# Substitutions in a minibinder against 5'-deoxynucleotidase

Target, 5'-deoxynucleotidase: MNGNNLENLEKIFDFLEVAEKLKSTLRYNKTTSGRQESTAEHSWRLALMIFMLADELKLEIDVSRAVKIALVHDLAEALTGDIDAILIAEGKISKEEKEIQEARAVEKIQQTLPALVGKEITALQNEYNENKTREAKFVKALDKIETLTQLAESGYKIYDKPEFIANYADKAVGEFPELLETLKIVKRKLKIEFKKGNIQWKKEYDNFCLT

Starting binder, 77 residues: SPMTPAEKLAEEYLELTAQFRAALEAQGFNAERVAQANIGSLIDFAEAFLENDPNDELEKLMKQIRKTKVLIIKELQ

Predicted starting complex, target first:
Amino acid sequence: MNGNNLENLEKIFDFLEVAEKLKSTLRYNKTTSGRQESTAEHSWRLALMIFMLADELKLEIDVSRAVKIALVHDLAEALTGDIDAILIAEGKISKEEKEIQEARAVEKIQQTLPALVGKEITALQNEYNENKTREAKFVKALDKIETLTQLAESGYKIYDKPEFIANYADKAVGEFPELLETLKIVKRKLKIEFKKGNIQWKKEYDNFCLT
Amino acid sequence: SPMTPAEKLAEEYLELTAQFRAALEAQGFNAERVAQANIGSLIDFAEAFLENDPNDELEKLMKQIRKTKVLIIKELQ
């Protein structure tokens, strides 16, 4: 193994230290155990759902690419932005050297990966954000469905604003209608939870899925 | 000593995210859960609720947060 390859392996591990923070980066939603879920857990189950549903639905998409999009869609932008703002606001660097060192710290976080791997992660993030490919639309729709699935599993007691939950995924699934039957299953589970909580299930919540 | 442009933008970003969290709480979201969740996931979550946003407050804050983040990155380049 040549020295350049070893240097790139070390850069990957430096990046993995940053990515480790997603294990403790919390989302609003809760697991069935009652704790707020992590971004890492959400991304993991999203990736699991992608390959299982793509296979079951016989979708003509690049499943490997969709899984990669799911794994990275929340990765660098959320961590890098929050870290950068905190470091800058805390003023941990002297005035003149602070600006140089802060720029170097942000640059190191954003450029820790080997050039080839970093280019691929950037392309996957851009594909997700642009939302033009079938893979991106599939991942975005399942991202919303995974969130609703977790809400249905965790149950009505955590629904702070239930009127905003039922249609959460409708727009994204409208752009990938092969997931309509999947959304119907999740809405049926949500309706059961609404009944348990004496929360009105309005007819409009059924319109997209039943029409 | 006076703040650098980047430090001022970062404080503005943090103030905007605090205002966004407060706006979610005012709409009935749980304050502890809002405080603990990362801002990126809250913004993505809130986009589904924009139609119920009084006076477009959440949308305006989301746009300002995104703009300020871009300005911070540009300032540090």
């Amino acid at each position: 193994m040549n020295g350049n390859n070893l240097e790139n392996l070390e850069k990957i591990f430096d990046f993995l230290e940053v990515a480790e923070k997603l294990k403790s980066t919390l989302r609003y939603n809760k697991t069935t155990s009652g704790r707020q879920e992590s971004t890492a857990e959400h991304s993991w189950r999203l990736a699991l759902m992608i390959f299982m549903l793509a296979d079951e639905l016989k979708l003509e998409i690049d499943v490997s690419r969709a899984v990669k999009i799911a794994l990275v869609h929340d990765l660098a932008e959320a961590l890098t932005g929050d870290i950068d703002a905190i470091l800058i606001a805390e003023g941990k660097i002297s005035k003149e050297e602070k600006e140089i060192q802060e720029a170097r710290a942000v640059e190191k976080i954003q450029q820790t990966l080997p050039a080839l791997v970093g280019k691929e992660i950037t392309a996957l993030q851009n594909e997700y954000n642009e939302n033009k490919t079938r893979e991106a639309k599939f991942v975005k729709a399942l991202d919303k469905i995974e969130t609703l699935t977790q809400l249905a599993e965790s149950g009505y007691k955590i629904y702070d604003k239930p009127e905003f939950i039922a249609n959460y995924a409708d727009k994204a699934v409208g752009e990938f209608p092969e997931l309509l039957e999947t959304l119907k299953i999740v809405k049926r589970k949500l309706k059961i939870e609404f009944k348990k909580g004496n929360i009105q299930w309005k007819k409009e919540y059924d319109n997209f899925c039943l029409t | 000593s006076p703040m650098t442009p980047a430090e001022k933008l970062a404080e503005e970003y943090l103030e905007l995210t605090a205002q966004f969290r407060a706006a979610l709480e005012a709409q009935g979201f749980n304050a502890e859960r809002v405080a603990q969740a990362n801002i990126g996931s809250l913004i993505d979550f809130a986009e589904a609720f924009l139609e119920n946003d009084p006076n477009d407050e959440l949308e305006k804050l989301m746009k300002q947060i995104r703009k300020t983040k871009v300005l911070i990155i540009k300032e540090l380049q």

The binder has four helices. Helix 2 and its flanking loops lie along the target loop around Tyr28, helix 3 reaches target Phe164 and Tyr168, and helices 1 and 4 meet a helical surface around target Ile88. All structures and binding outcomes here come from computation, not measurement.

## Ile39Pro

Binder Ile39, at the start of helix 3, only grazes target Asp82. Proline is predicted to boost binding, and this mutant becomes the current lead. Pro39 itself just brushes target Glu77 and Asp84, but the binder shifts, and its Ser41 gains a hydrogen bond to the backbone of target Tyr28. Proline often suits a helix's first turn and may favor this placement.

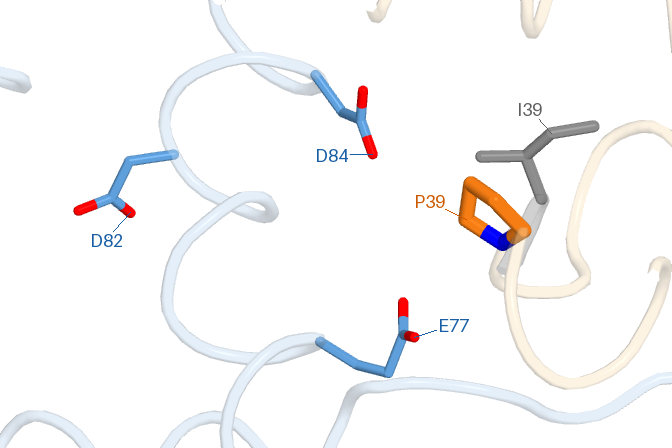
Ile39Pro, with the old side chain gray, the new one orange, and target Glu77, Asp82 and Asp84 blue. These views use one predicted model apiece and draw its polar contacts as dashes; the text goes by what most predictions agree on, which may be fewer bonds.

## Phe29Gln/Ile73Trp

Binder Phe29, in a loop, rests against target Tyr28, Lys161 and Phe164, while Ile73 on helix 4 skims target Ala76. The mutant ranks far worse and cannot be placed reliably. Lost aromatic packing is a plausible cause, though the bulky tryptophan could also contribute.

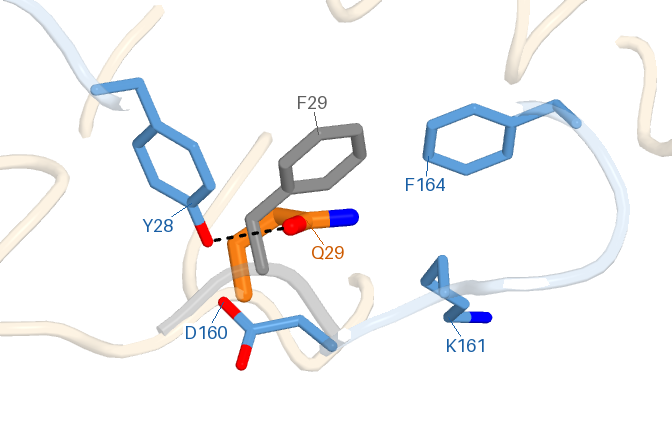
Phe29Gln beside target Tyr28, Asp160, Lys161 and Phe164.

## Leu14Lys/Arg33Gln/Leu76Glu

Binder Leu14 touches target Ile83 and Leu87, and binder Leu76 meets target Ile109. Arg33 on helix 2 forms a salt bridge with target Asp160 and hydrogen bonds to the target backbone at Tyr28 and Ile158. Together the substitutions are predicted to diminish binding greatly, leaving no trustworthy pose. Glutamine lacks arginine's charge and reach, and the other changes put charges against hydrophobic surfaces, so any could be responsible.

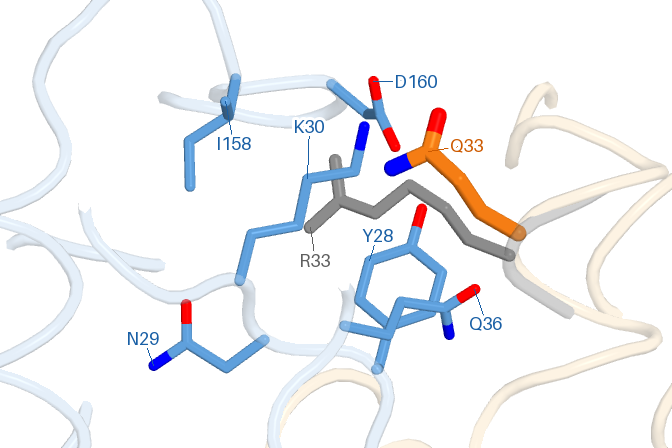
Arg33Gln laid onto the current lead's pose, with target Tyr28, Ile158 and Asp160.

## Ala6Leu

Ala6 on binder helix 1 has no consistent contact with the target. With leucine the design ranks about the same, so the current lead keeps alanine. Leu6 reaches target Val106, while binder Phe45 loses touch with target Asn29. The added contact may be too small to matter.

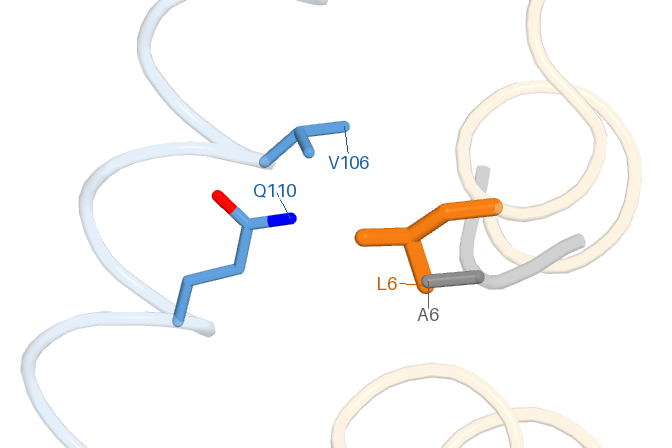
Ala6Leu near target Val106 and Gln110.

## Val34Ile/Phe45Ala/Glu47Gln

Binder Val34 leans on target Tyr28, and binder Glu47 grazes target Lys144. Phe45 on helix 3 nestles among target Tyr28, Asn29, Thr147, Leu151, Phe164 and Tyr168. This mutant ranks far lower. Ala45 retains only Tyr28 from that set, and Ile34 and Gln47 make faint contacts. Emptying a largely hydrophobic pocket is the likeliest cause, although this mutant does not isolate it.

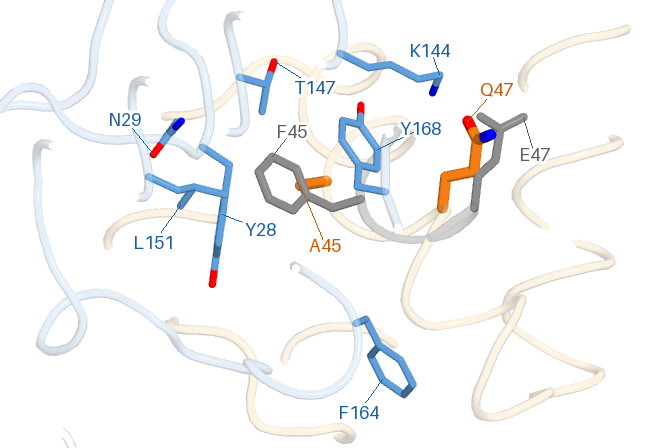
Phe45Ala/Glu47Gln among target Tyr28, Lys144, Thr147, Phe164 and Tyr168.

## Ala10Ile/Leu14Glu/Asn38Asp

On binder helix 1, Ala10 brushes target Ile83, and Leu14 contacts target Ile83 and Leu87. Binder loop residue Asn38 hydrogen bonds to target Thr39 and the Leu26 backbone, and lies against target Glu77. The mutant is predicted to bind far worse, and its placement is uncertain. Aspartate loses the amide hydrogen bond donor and may repel Glu77, but the helix 1 changes could matter too.

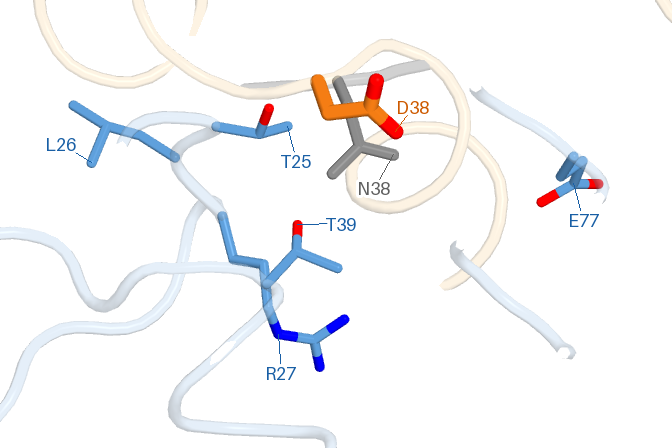
Asn38Asp with target Thr25, Leu26, Thr39 and Glu77.

## Glu7Lys/Glu11Asp/Leu42Pro

Binder Glu7 lightly touches target Val106, binder Glu11 has no regular partner, and binder Leu42 presses on target Tyr28. The combination ranks far worse, with no dependable structure for the complex. Unlike position 39, position 42 lies far enough into helix 3 that proline could disrupt it, besides removing leucine's packing. The effects of the other substitutions cannot be separated.

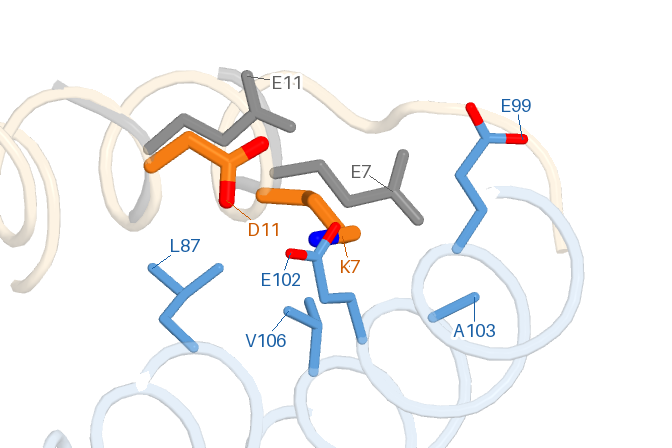
Glu7Lys/Glu11Asp laid onto the current lead's pose, near target Leu87, Glu99, Glu102 and Val106.

## Tyr13Arg/Ala48Thr

Binder Tyr13 sits against target Thr80, and binder Ala48 against target Phe164 and Tyr168. The pair is predicted to destabilize the complex. These contacts persist, and Arg13 even adds salt bridges to target Glu77 and Asp84, so the contacts do not explain the result. New salt bridges do not guarantee a gain.

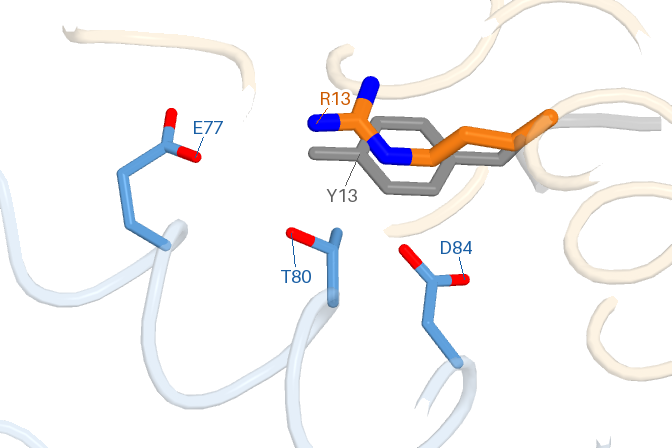
Tyr13Arg with target Glu77, Thr80 and Asp84.

## Tyr13Phe/Asn30Ser/Ser41Pro

Binder Tyr13 contacts target Thr80, and the backbone of binder Asn30 hydrogen bonds to target Tyr28 and Asp160. Binder Ser41 touches target Arg27 and bonds to the Tyr28 backbone. The mutant ranks lower. In a shifted pose, Phe13 only skims target Asp84 and Leu87, while Ser30 keeps the backbone bonds. Pro41 meets target Thr25, Leu26, Arg27 and Glu77 but cannot donate serine's hydrogen bond, which may account for part of the loss.

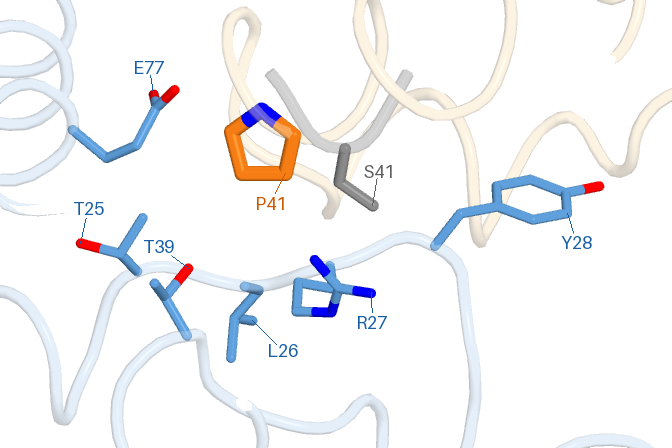
Ser41Pro beside target Thr25, Leu26, Arg27, Tyr28 and Glu77.

## Leu14Ala

Leu14 on binder helix 1 lies against target Ile83 and Leu87. Trimming it to alanine is predicted to stabilize the complex, and the substitution is carried forward. Ala14 keeps the Leu87 contact. Elsewhere, binder Ala6 reaches target Val106, binder Lys69 reaches target Ala76, and binder Glu11 forms a salt bridge with target Lys98. The smaller side chain may let helix 1 settle closer.

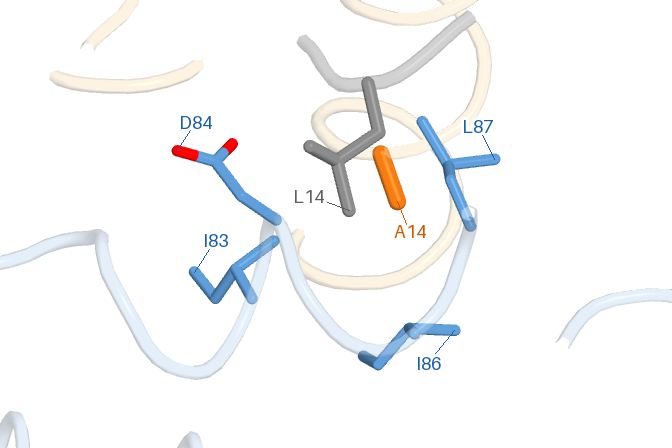
Leu14Ala with target Ile83, Asp84, Ile86 and Leu87.

## Glu7Gln/Glu11Lys/Asn52Val

Binder Glu7 now touches target Ala103 and Val106, and binder Glu11 pairs with target Lys98 but lies near the like charge of target Glu102. Asn52 on helix 3 meets target Phe164. This mutant ranks higher and becomes the current lead. Gln7 stays on Val106, Lys11 rests on Glu102, and Val52 contacts target Glu163 and Phe164. Less charge repulsion and a more hydrophobic partner for Phe164 could both help, in unknown proportions.

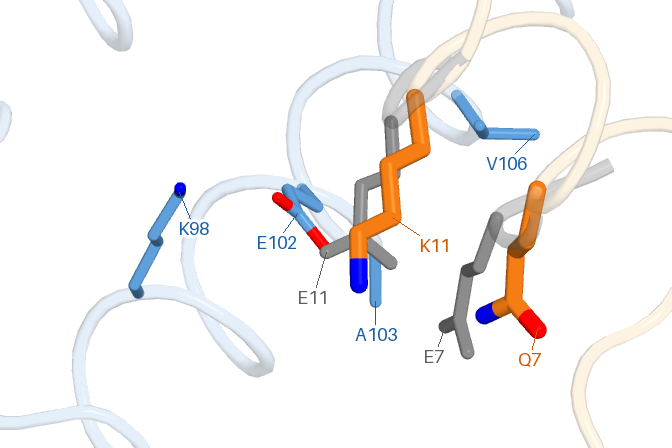
Glu7Gln/Glu11Lys with target Lys98, Glu102, Ala103 and Val106.

## Ala48Leu/Phe49Arg

On binder helix 3, Ala48 faces target Phe164 and Tyr168, and Phe49 covers target Lys161 and Phe164. The mutant is predicted to bind far worse. Leu48 keeps alanine's partners, but Arg49 brings a positive charge close to Lys161. Binder Phe29 and Phe45 both lose Phe164, and Phe45 also loses Tyr168. Repulsion, crowding or both probably disturb the aromatic cluster.

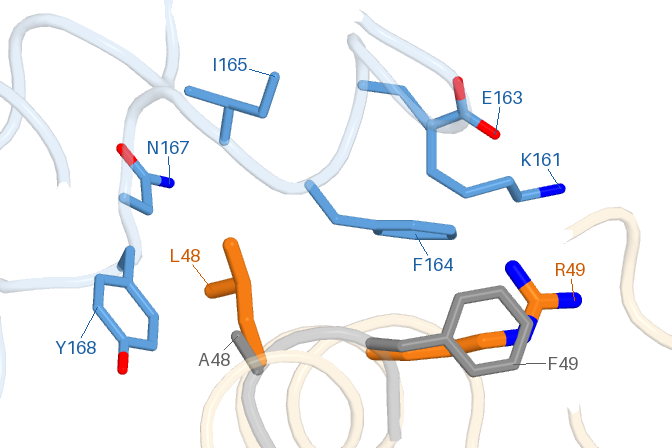
Ala48Leu/Phe49Arg with target Lys161, Glu163, Phe164 and Tyr168.

## Phe45Ala

In the current lead, binder Phe45 fits among target Tyr28, Thr147, Phe164 and Tyr168. Alanine here is predicted to diminish binding sharply. Ala45 scarcely reaches Phe164, and binder Val34 loses Tyr28. Removing the ring is thus enough for a large predicted loss, which supports the empty-pocket reading of Val34Ile/Phe45Ala/Glu47Gln.

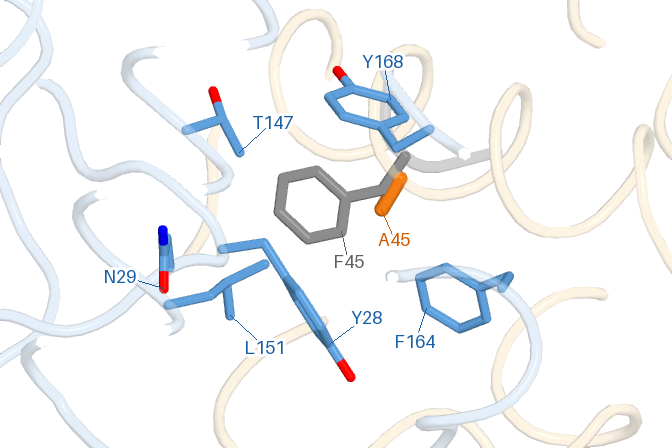
Phe45Ala among target Tyr28, Thr147, Leu151, Phe164 and Tyr168.

## Ala6Leu/Gln36Arg

Binder Ala6 grazes target Val106, and Gln36 on binder helix 2 brushes target Leu26 and the target's own Gln36. The mutant ranks better, and both substitutions are kept. Leu6 now lies across target Val106, Ile109, Gln110 and Leu113, and Arg36 rests on Leu26. Ala6Leu alone is neutral in an earlier lead, so the gain may come from Arg36, from intervening changes that give leucine a fuller hydrophobic patch, or from both.

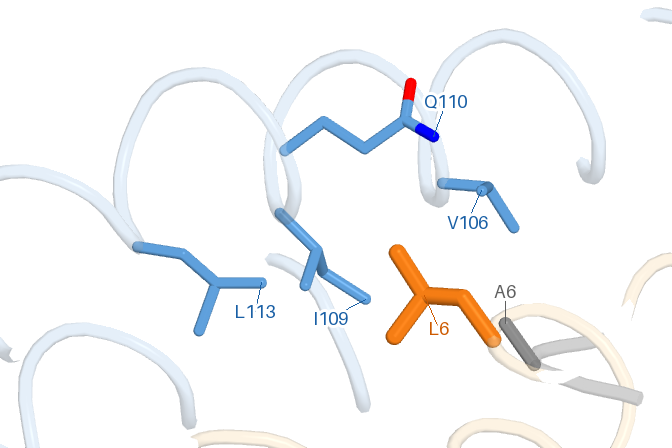
Ala6Leu with target Val106, Ile109, Gln110 and Leu113.

## Ile73Tyr

Ile73 on binder helix 4 loosely borders target Ala76, Leu79, Leu113, Leu116 and Val117. With tyrosine the design ranks worse. Tyr73 presses against Leu113 and Leu116, but binder Leu6 loses Leu113, suggesting that the large ring competes for the same surface.

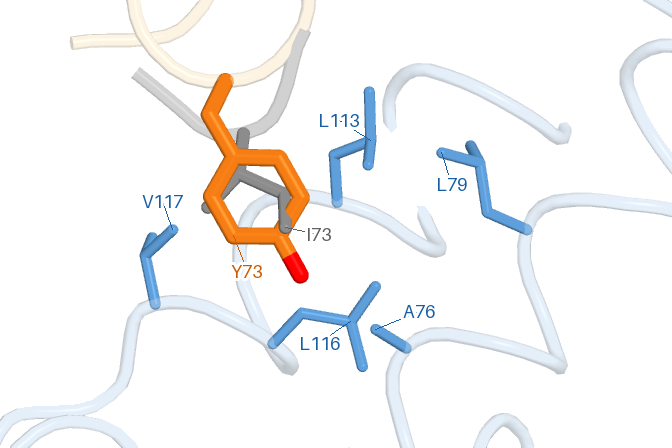
Ile73Tyr with target Ala76, Leu79, Leu113, Leu116 and Val117.

## Asn30Ser

Binder loop residue Asn30 hydrogen bonds to target Tyr28 through its own backbone. Serine is predicted to leave binding about unchanged and is not adopted. The bond persists, presumably because it needs no particular side chain, and binder Arg21 gains a salt bridge to target Asp84 without evident benefit. This points to Tyr13Phe or Ser41Pro as the cause of the loss in Tyr13Phe/Asn30Ser/Ser41Pro.

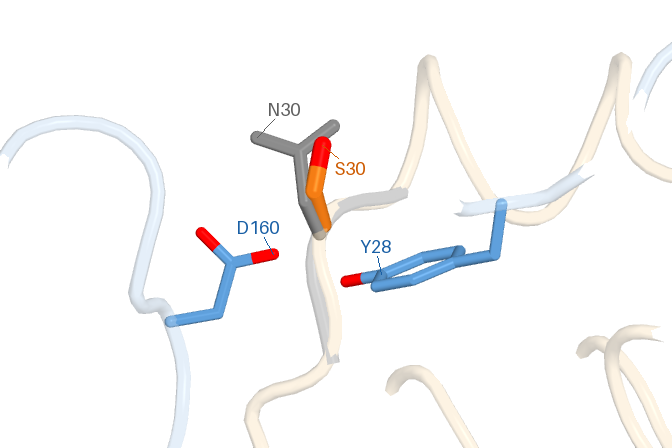
Asn30Ser beside target Tyr28 and Asp160.

## The final design and what the target favors

The best design carries Ala6Leu/Glu7Gln/Glu11Lys/Leu14Ala/Gln36Arg/Ile39Pro/Asn52Val. It ranks far higher than the start, and its interface is predicted with confidence.

Final binder: SPMTPLQKLAKEYAELTAQFRAALEAQGFNAERVARANPGSLIDFAEAFLEVDPNDELEKLMKQIRKTKVLIIKELQ

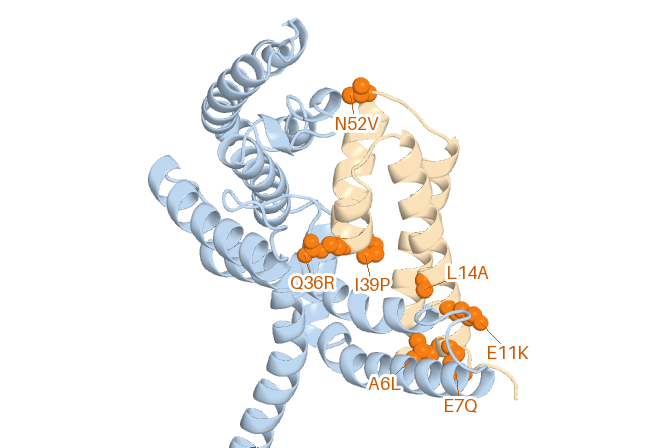
The final complex, with the target pale blue, the binder pale orange, and side chains that differ from the start as orange spheres.

The predictions favor a binder that fills the aromatic site formed by target Tyr28, Phe164 and Tyr168. A large hydrophobic ring at binder position 45 has the most direct support. Binder Phe29, Leu42, Phe49, a small Ala48 and Val52 complete the cluster, though each is tested only alongside other substitutions. With the same caveat, the predictions favor keeping binder Arg33, Asn38 and Ser41, which hydrogen bond to the target backbone, with Arg33 also pairing with target Asp160.

Around this core, single substitutions favor proline at binder position 39 and alanine at 14. Combined substitutions support leucine at 6 facing the target patch from Val106 to Leu113, glutamine and lysine in place of the acids at 7 and 11, and arginine at 36.

Designs predicted to bind worse include those that remove the binder's central aromatic rings, put charges at positions 14, 49 or 76, place proline deeper into helix 3, replace Tyr13, or add a bulky ring at 73.